# Mutating a minibinder against an Agrobacterium CdiI immunity protein

The target was a CdiI immunity protein domain-containing protein from Agrobacterium.

Target sequence: MSNTTIIERIKTTWYDFSVGELALTAFIDNYHRDVDAPEGLPYPLIVEAREIAHELQALVWAIKEDCVVDTLPAFRSLTAWIAKVQALRN

Starting binder sequence: MSEEERAALQEEAADELEEIVAFLRENGIDSSGARRLRRLAKARKLSPETLSEISKGGLLEKIKEAPSPEVKRELYRKLAVLEGIIRRLQ

Here is the predicted structure of the unmutated complex.
């Protein structure tokens, strides 16, 4: 599976979450699956993606328990990550 | 996944659980559940089924006893890292 296909799946699930068609927990599950694919990304980008996914998961639990949290840093990290992987273009 | 790769993940989980146990003790939170998970990791017996012990009445419930929101958020981060490692065990 090409990196372009992985990136497009991540962008699609991100869009679906953004418009309310996909729960954040489902996005996290898909993101884990996509970044851990055997034909996947360079290892440093996989490590960064796991860190982002961990942060998103912690936000899910904190929000569920009514903790005050700022979601913007995690989503900014995700946007920057997508730009990095798109720059790899073969 | 090779047996060597699986063993490395179990060691990684045990290391994270060591940090979780220490952090729980520093903050006066019952660490017995985390210590049980650490024993499983050291025996190389952690599995994806262990995720339910994190979420369902297990370690996440103990986090509610944290003395401050900052401690809660750090525990959520540590548990999210642990969950990510367990997700990678097939």
């Amino acid at each position: 599976m090409s990196n372009t296909t992985i990136i497009e799946r991540i962008k699609t699930t991100w869009y679906d979450f953004s418009v309310g068609e996909l729960a954040l927990t489902a996005f996290i599950d898909n993101y884990h699956r996509d970044v851990d694919a055997p034909e996947g990304l360079p290892y440093p980008l996989i490590v960064e993606a796991r860190e982002i996914a961990h942060e998103l998961q912690a936000l899910v639990w904190a929000i569920k328990e009514d903790c005050v949290v700022d979601t913007l840093p995690a989503f900014r990290s995700l946007t920057a990550w997508i730009a990095k992987v798109q720059a790899l273009r073969n | 996944m090779s047996e060597e790769e699986r063993a490395a993940l179990q060691e990684e989980a045990a290391d994270e659980l060591e940090e979780i146990v220490a952090f729980l003790r520093e903050n006066g939170i019952d660490s017995s559940g985390a210590r049980r998970l650490r024993r499983l990791a050291k025996a190389r017996k952690l599995s994806p089924e262990t995720l339910s012990e994190i979420s369902k009445g297990g370690l996440l419930e103990k986090i509610k006893e944290a003395p401050s929101p900052e401690v809660k958020r750090e525990l959520y981060r540590k548990l999210a890292v642990l969950e990510g490692i367990i997700r990678r065990l097939q």

Every structure and every effect on binding described here was predicted by computation, not measured.

## Trial 1: lysine 56 to isoleucine

Changing lysine 56 to isoleucine, in the binder's fourth helix, improved predicted binding. Neither side chain made a steady contact with the target, so the contacts did not explain the gain. The mutation replaced a flexible, charged residue with a compact hydrophobic one, which may have acted indirectly through the binder's own packing. This variant became the working design.

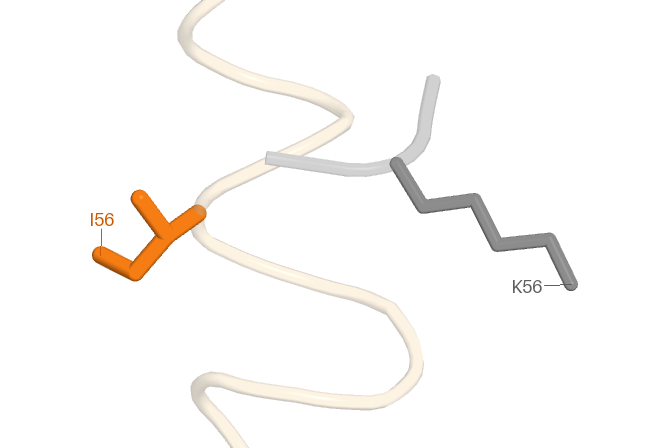
Lysine 56 to isoleucine, with no target residue near enough to draw; close-ups show the old side chain in gray, the new one in orange and target residues in blue. Dashes in these pictures mark polar contacts in a single prediction; only those that persist from model to model count as bonds in the text.

## Trial 2: proline 69 to glutamine

The mutation of proline 69 to glutamine, in the binder's fifth helix, was predicted to stabilize the complex. Pro69 had made no lasting contact, whereas Gln69 lay against Cys67 and Val68 in a target loop and hydrogen-bonded to the backbone of Val68. Loops often leave backbone groups exposed, and glutamine has both the reach and the polar tip to pair with them, which probably accounted for the gain. Gln69 joined Ile56 in the working design.

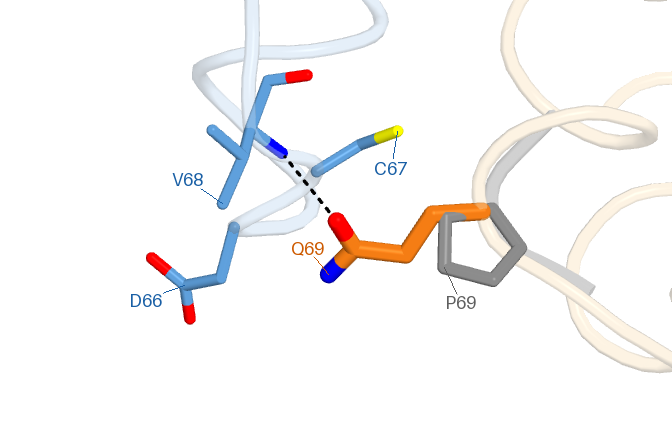
Proline 69 to glutamine, with target residues Asp66, Cys67 and Val68.

## Trial 3: tyrosine 76 to lysine

Mutating tyrosine 76 to lysine, also in helix 5, gave a far poorer predicted binder. The tyrosine ring had covered Ala58, Trp61, Ala62 and Glu65 along one target helix. With lysine, the binder could not be placed on the target reliably, so no new contacts could be read. A plausible cause was the cost of putting a charge over a largely nonpolar patch, even with Glu65 at its edge. Tyr76 stayed.

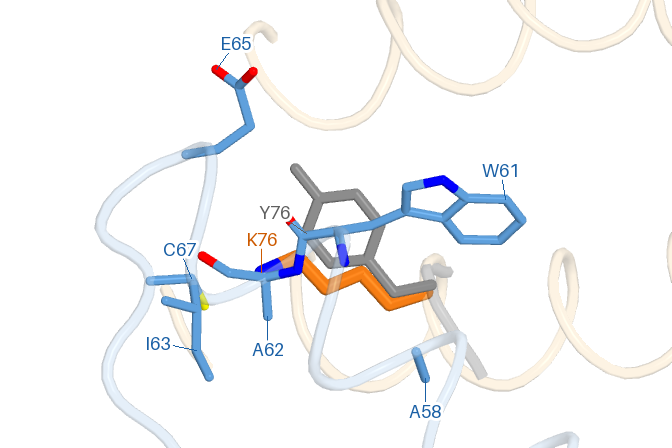
Tyrosine 76 to lysine, overlaid beside target residues Ala58, Trp61, Ala62, Ile63, Glu65 and Cys67.

## Trial 4: leucine 60 to tyrosine

With leucine 60 changed to tyrosine in helix 4, the design ranked far worse. Leu60 had rested against the target's Trp61, an aliphatic side chain on a broad aromatic surface. The variant had no dependable bound arrangement. Tyrosine is longer, stiffer and more polar than leucine, and it may not have fitted the space beside the tryptophan. The mutation was discarded.

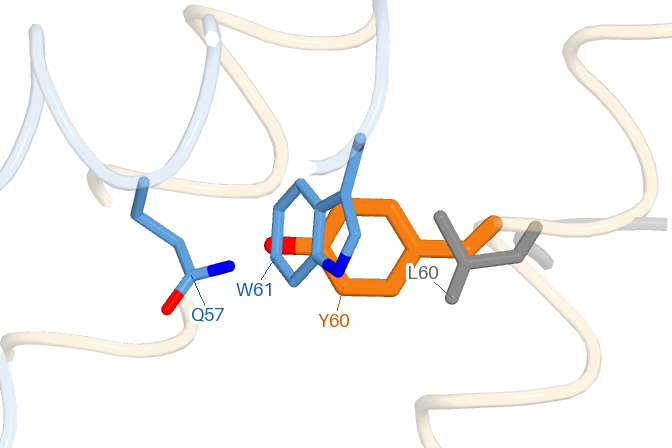
Leucine 60 to tyrosine, overlaid beside target residues Gln57 and Trp61.

## Trial 5: arginine 87 to lysine

Replacing arginine 87 with lysine, near the end of helix 5, reduced predicted binding. Arg87 had formed a salt bridge with the target's Asp29 and leaned on His32, but Lys87 only grazed them. Elsewhere, binder Glu83 lost contact with target Gln57, while binder Arg73 gained one with target Cys67. Positive charge alone was apparently insufficient, perhaps because lysine lacks arginine's flat guanidinium group, which can hydrogen-bond to a carboxylate while lying against a ring. The working design kept Arg87.

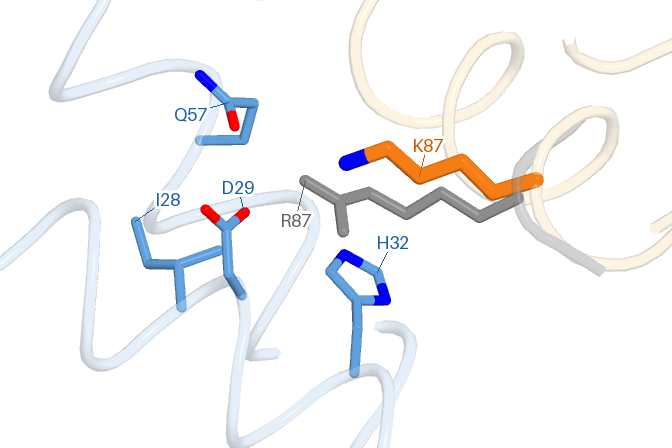
Arginine 87 to lysine, with target residues Ile28, Asp29, His32 and Gln57.

## Trial 6: glutamate 83 to aspartate

The change of glutamate 83 to aspartate, in helix 5, was superior by the score. Glu83 had touched the target's Gln57 and Trp61, and the shorter Asp83 touched only Trp61. Two contacts appeared elsewhere: binder Ile56 now reached Trp61, and binder Gln69 added a hydrogen bond to the backbone of target Asp66. Removing one methylene group while keeping the charge may have let the binder settle more closely around the tryptophan. The working design now carried Ile56, Gln69 and Asp83.

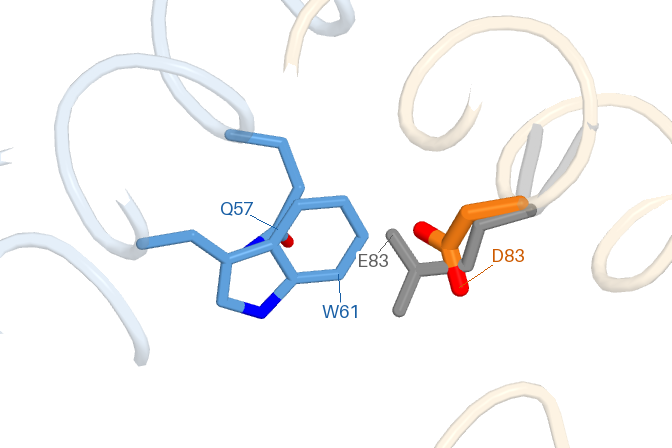
Glutamate 83 to aspartate, with target residues Gln57 and Trp61.

## Trial 7: arginine 87 to glutamine

Mutating arginine 87 to glutamine was predicted to destabilize the complex greatly. The salt bridge to target Asp29 disappeared, and Gln87 merely brushed His32. The hydrogen bond from binder Gln69 to target Asp66 was also lost. Glutamine is shorter than arginine and neutral, and the larger penalty than with lysine suggested that charge supplied part of this position's value. Arg87 was retained.

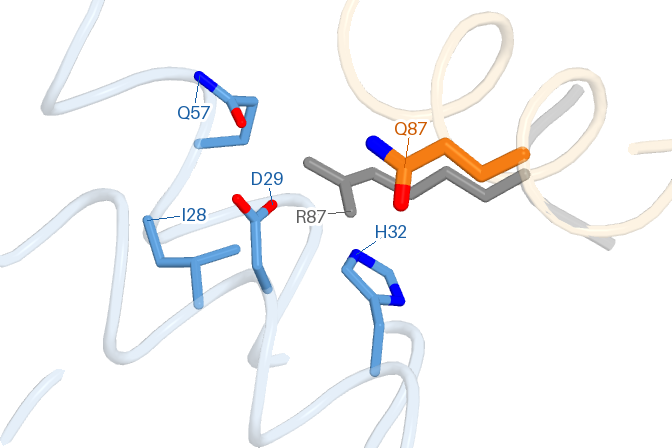
Arginine 87 to glutamine, with target residues Ile28, Asp29, His32 and Gln57.

## Trial 8: glycine 84 to alanine

The mutation of glycine 84 to alanine, in helix 5, ranked worse. Both residues made only glancing contact with the target's His32 and His54, so the added methyl group bought no useful packing, and binder Gln69 lost its bond to target Asp66. Alanine usually favors a helix more than glycine does. Here it may have hindered the helix's approach to the histidines, although the contacts did not establish this. Gly84 remained.

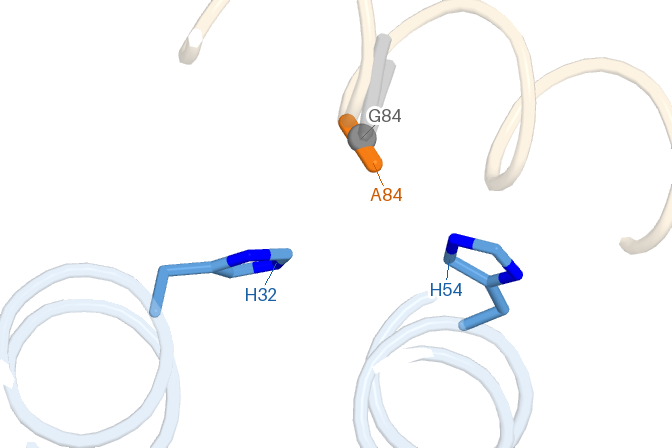
Glycine 84 to alanine, with target residues His32 and His54.

## Trial 9: tyrosine 76 to alanine

Changing tyrosine 76 to alanine left predicted binding about the same. Of the tyrosine's target partners, Ala58, Trp61, Ala62 and Glu65, the alanine kept only Ala58. Meanwhile, binder Ile63 came against target Glu65 and binder Arg88 against target Asp36, which may have offset the loss. The ring thus appeared dispensable, and the earlier lysine penalty probably arose from what lysine introduced. With no clear gain, the working design kept Tyr76.

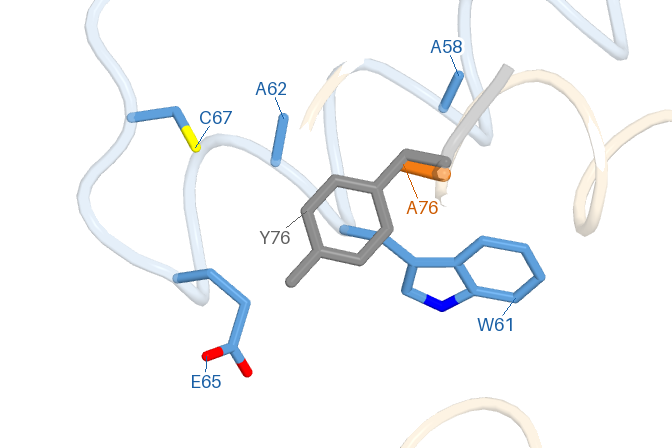
Tyrosine 76 to alanine, with target residues Ala58, Trp61, Ala62, Glu65 and Cys67.

## Trial 10: leucine 79 to glutamate

Predicted binding was sharply reduced when leucine 79, in helix 5, was mutated to glutamate. Leu79 had been one of several binder side chains surrounding the target's Trp61, and the variant yielded no trustworthy model of the complex. A carboxylate is costly to remove from water, so it was probably a poor substitute in this hydrophobic contact. Leu79 was kept.

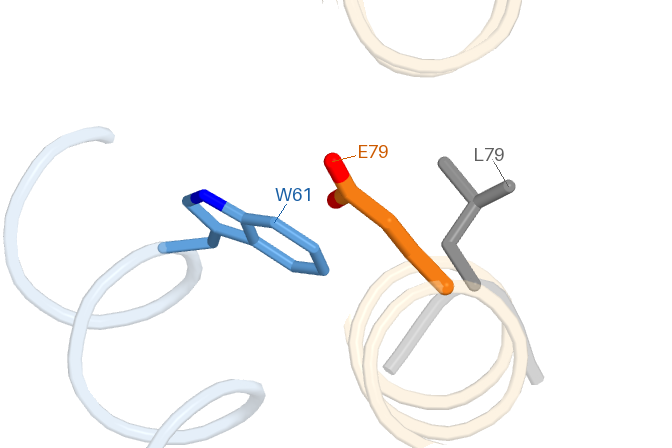
Leucine 79 to glutamate, overlaid beside target residue Trp61.

## Trial 11: lysine 72 to alanine

The mutation of lysine 72 to alanine, early in helix 5, was far inferior by the score. Lys72 had lain against Cys67 in the target loop without forming a salt bridge to the target. With alanine, the binder's placement became uncertain. Lysine's hydrocarbon stem can serve as a packing surface that alanine is too short to supply, but that contact alone did not readily explain so large a drop. The working design was unchanged.

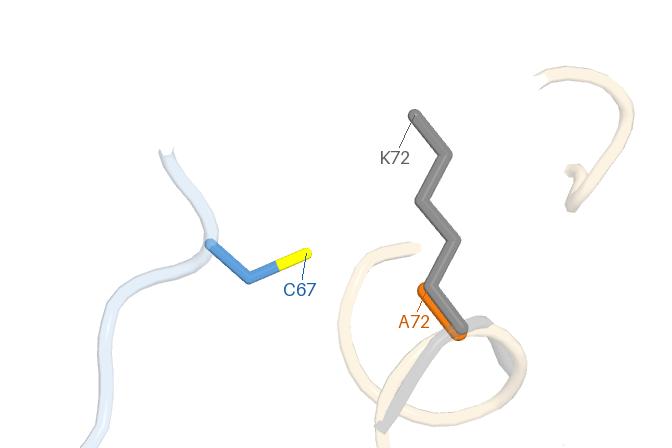
Lysine 72 to alanine, overlaid beside target residue Cys67.

## Trial 12: arginine 88 to glutamate

Switching arginine 88 to glutamate, near the binder's C-terminus, produced a poorer predicted binder. Arg88 had packed against the target's Arg50 despite their like charges. Glu88 formed a salt bridge with Arg50 but also sat near the target's negative Asp36. In addition, binder Gln69 lost its bond to target Asp66, and binder Tyr76 lost contact with target Glu65. On this surface of mixed charge, the reversal seemed to exchange one repulsion for another. Arg88 stayed.

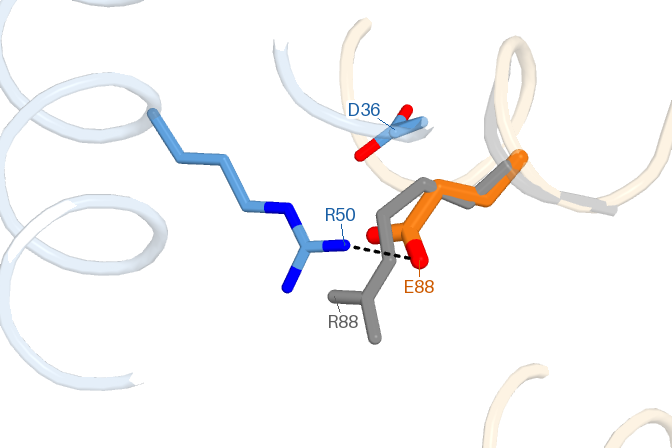
Arginine 88 to glutamate, with target residues Asp36 and Arg50.

## Trial 13: arginine 87 to lysine

The mutation of arginine 87 to lysine, now made alongside Asp83, again ranked worse. This time Lys87 preserved both the salt bridge with target Asp29 and the packing on His32, and the only contact lost was the distant bond from binder Gln69 to target Asp66. The local contacts therefore did not account for the result, though arginine's broader head may have made the same interactions more favorably. The lysine was not adopted.

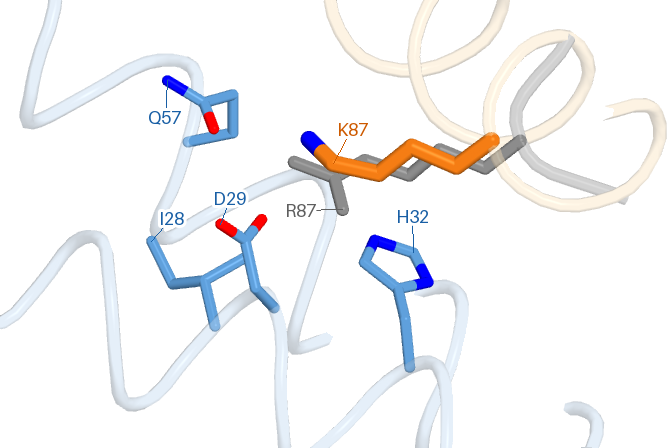
Arginine 87 to lysine in the Asp83 background, with target residues Ile28, Asp29, His32 and Gln57.

## Trial 14: tyrosine 76 to arginine

Mutating tyrosine 76 to arginine was predicted to destabilize the complex severely. In place of the ring's contacts with target Ala58, Trp61, Ala62 and Glu65, no reliable interface emerged. Lysine had behaved similarly, whereas alanine had been tolerated. Together, these results suggested that this patch accepted uncharged side chains of quite different sizes but not long, positive ones. Tyr76 remained in place.

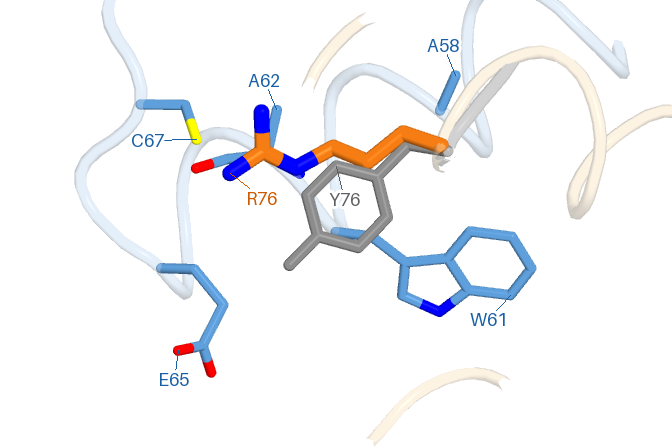
Tyrosine 76 to arginine, overlaid beside target residues Ala58, Trp61, Ala62, Glu65 and Cys67.

## Trial 15: arginine 88 to tyrosine

Predicted binding fell when arginine 88 was changed to tyrosine. Tyr88 kept the packing on target Arg50 without the like-charge pairing, added contact with His32 and hydrogen-bonded to His54. These apparently favorable changes did not explain the decline. Since glutamate had also ranked worse, arginine's positive charge may have been useful near target Asp36. The mutation was not carried forward.

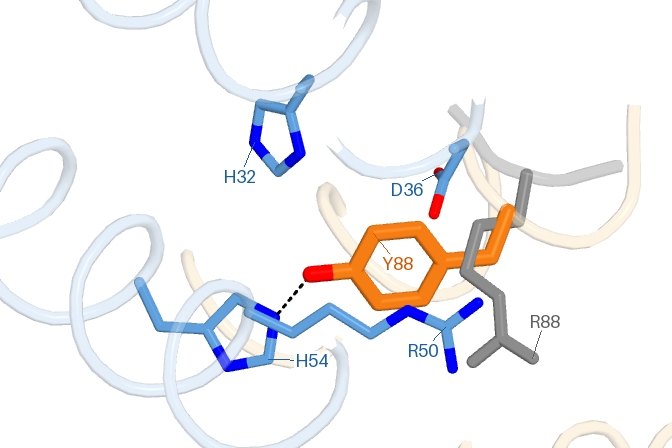
Arginine 88 to tyrosine, with target residues His32, Asp36, Arg50 and His54.

## Trial 16: aspartate 83 to serine

The change of aspartate 83 to serine was inferior by the score. Asp83 had packed against the target's Trp61, which Ser83 scarcely reached, and binder Gln69 lost its bond to target Asp66. Aspartate had now outranked both a longer and a shorter residue, suggesting a preferred size, although serine also removed the charge. Asp83 was retained.

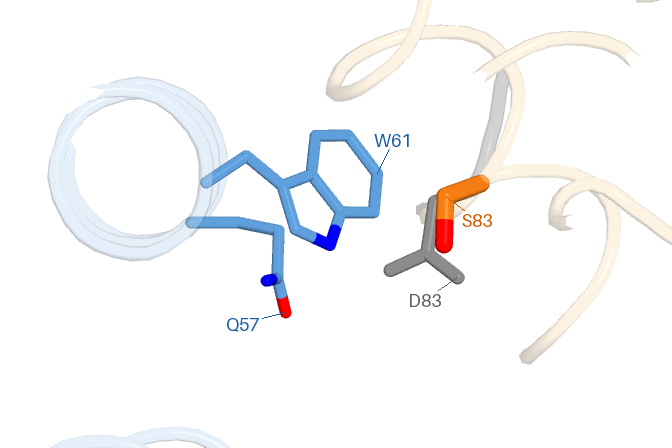
Aspartate 83 to serine, with target residues Gln57 and Trp61.

## The final design

The best design was the one reached in trial 6, combining lysine 56 to isoleucine, proline 69 to glutamine and glutamate 83 to aspartate. It ranked far better than the starting binder, and its interface was predicted with confidence.

Final binder sequence: MSEEERAALQEEAADELEEIVAFLRENGIDSSGARRLRRLAKARKLSPETLSEISIGGLLEKIKEAPSQEVKRELYRKLAVLDGIIRRLQ

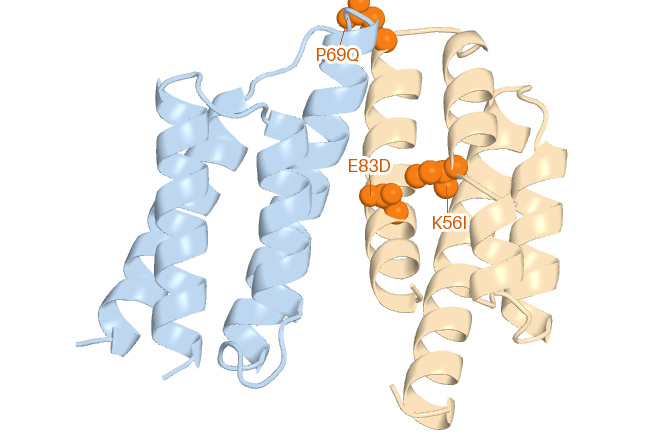
The whole final complex, with the target in pale blue, the binder in pale orange and the side chains that differ from the start as orange spheres.

## What the target wants from a binder

The predictions favored a close-fitting collar around the target's Trp61, made of hydrophobic Ile56, Leu60 and Leu79 together with the short, acidic Asp83. Tyrosine at binder position 60 and glutamate at 79 were strongly disfavored, and aspartate was preferred to glutamate or serine at 83. Position 76 accepted tyrosine or alanine, but not lysine or arginine.

At the target loop from Asp66 to Val69, the predictions favored Gln69 for backbone hydrogen bonds and the long Lys72, rather than alanine, against Cys67. Binder Arg73 also bonded to this loop, Lys64 paired with target Glu65, and Ala80 and Val81 packed on target His54, but these positions were never mutated.

At the other end of the interface, the predictions favored arginine at 87, facing target Asp29 and His32, over lysine and especially glutamine. They also preferred glycine to alanine at 84, and arginine to glutamate or tyrosine at 88. A new salt bridge or hydrogen bond at that last position was not enough to improve predicted binding, so each added contact had to be weighed against its surroundings.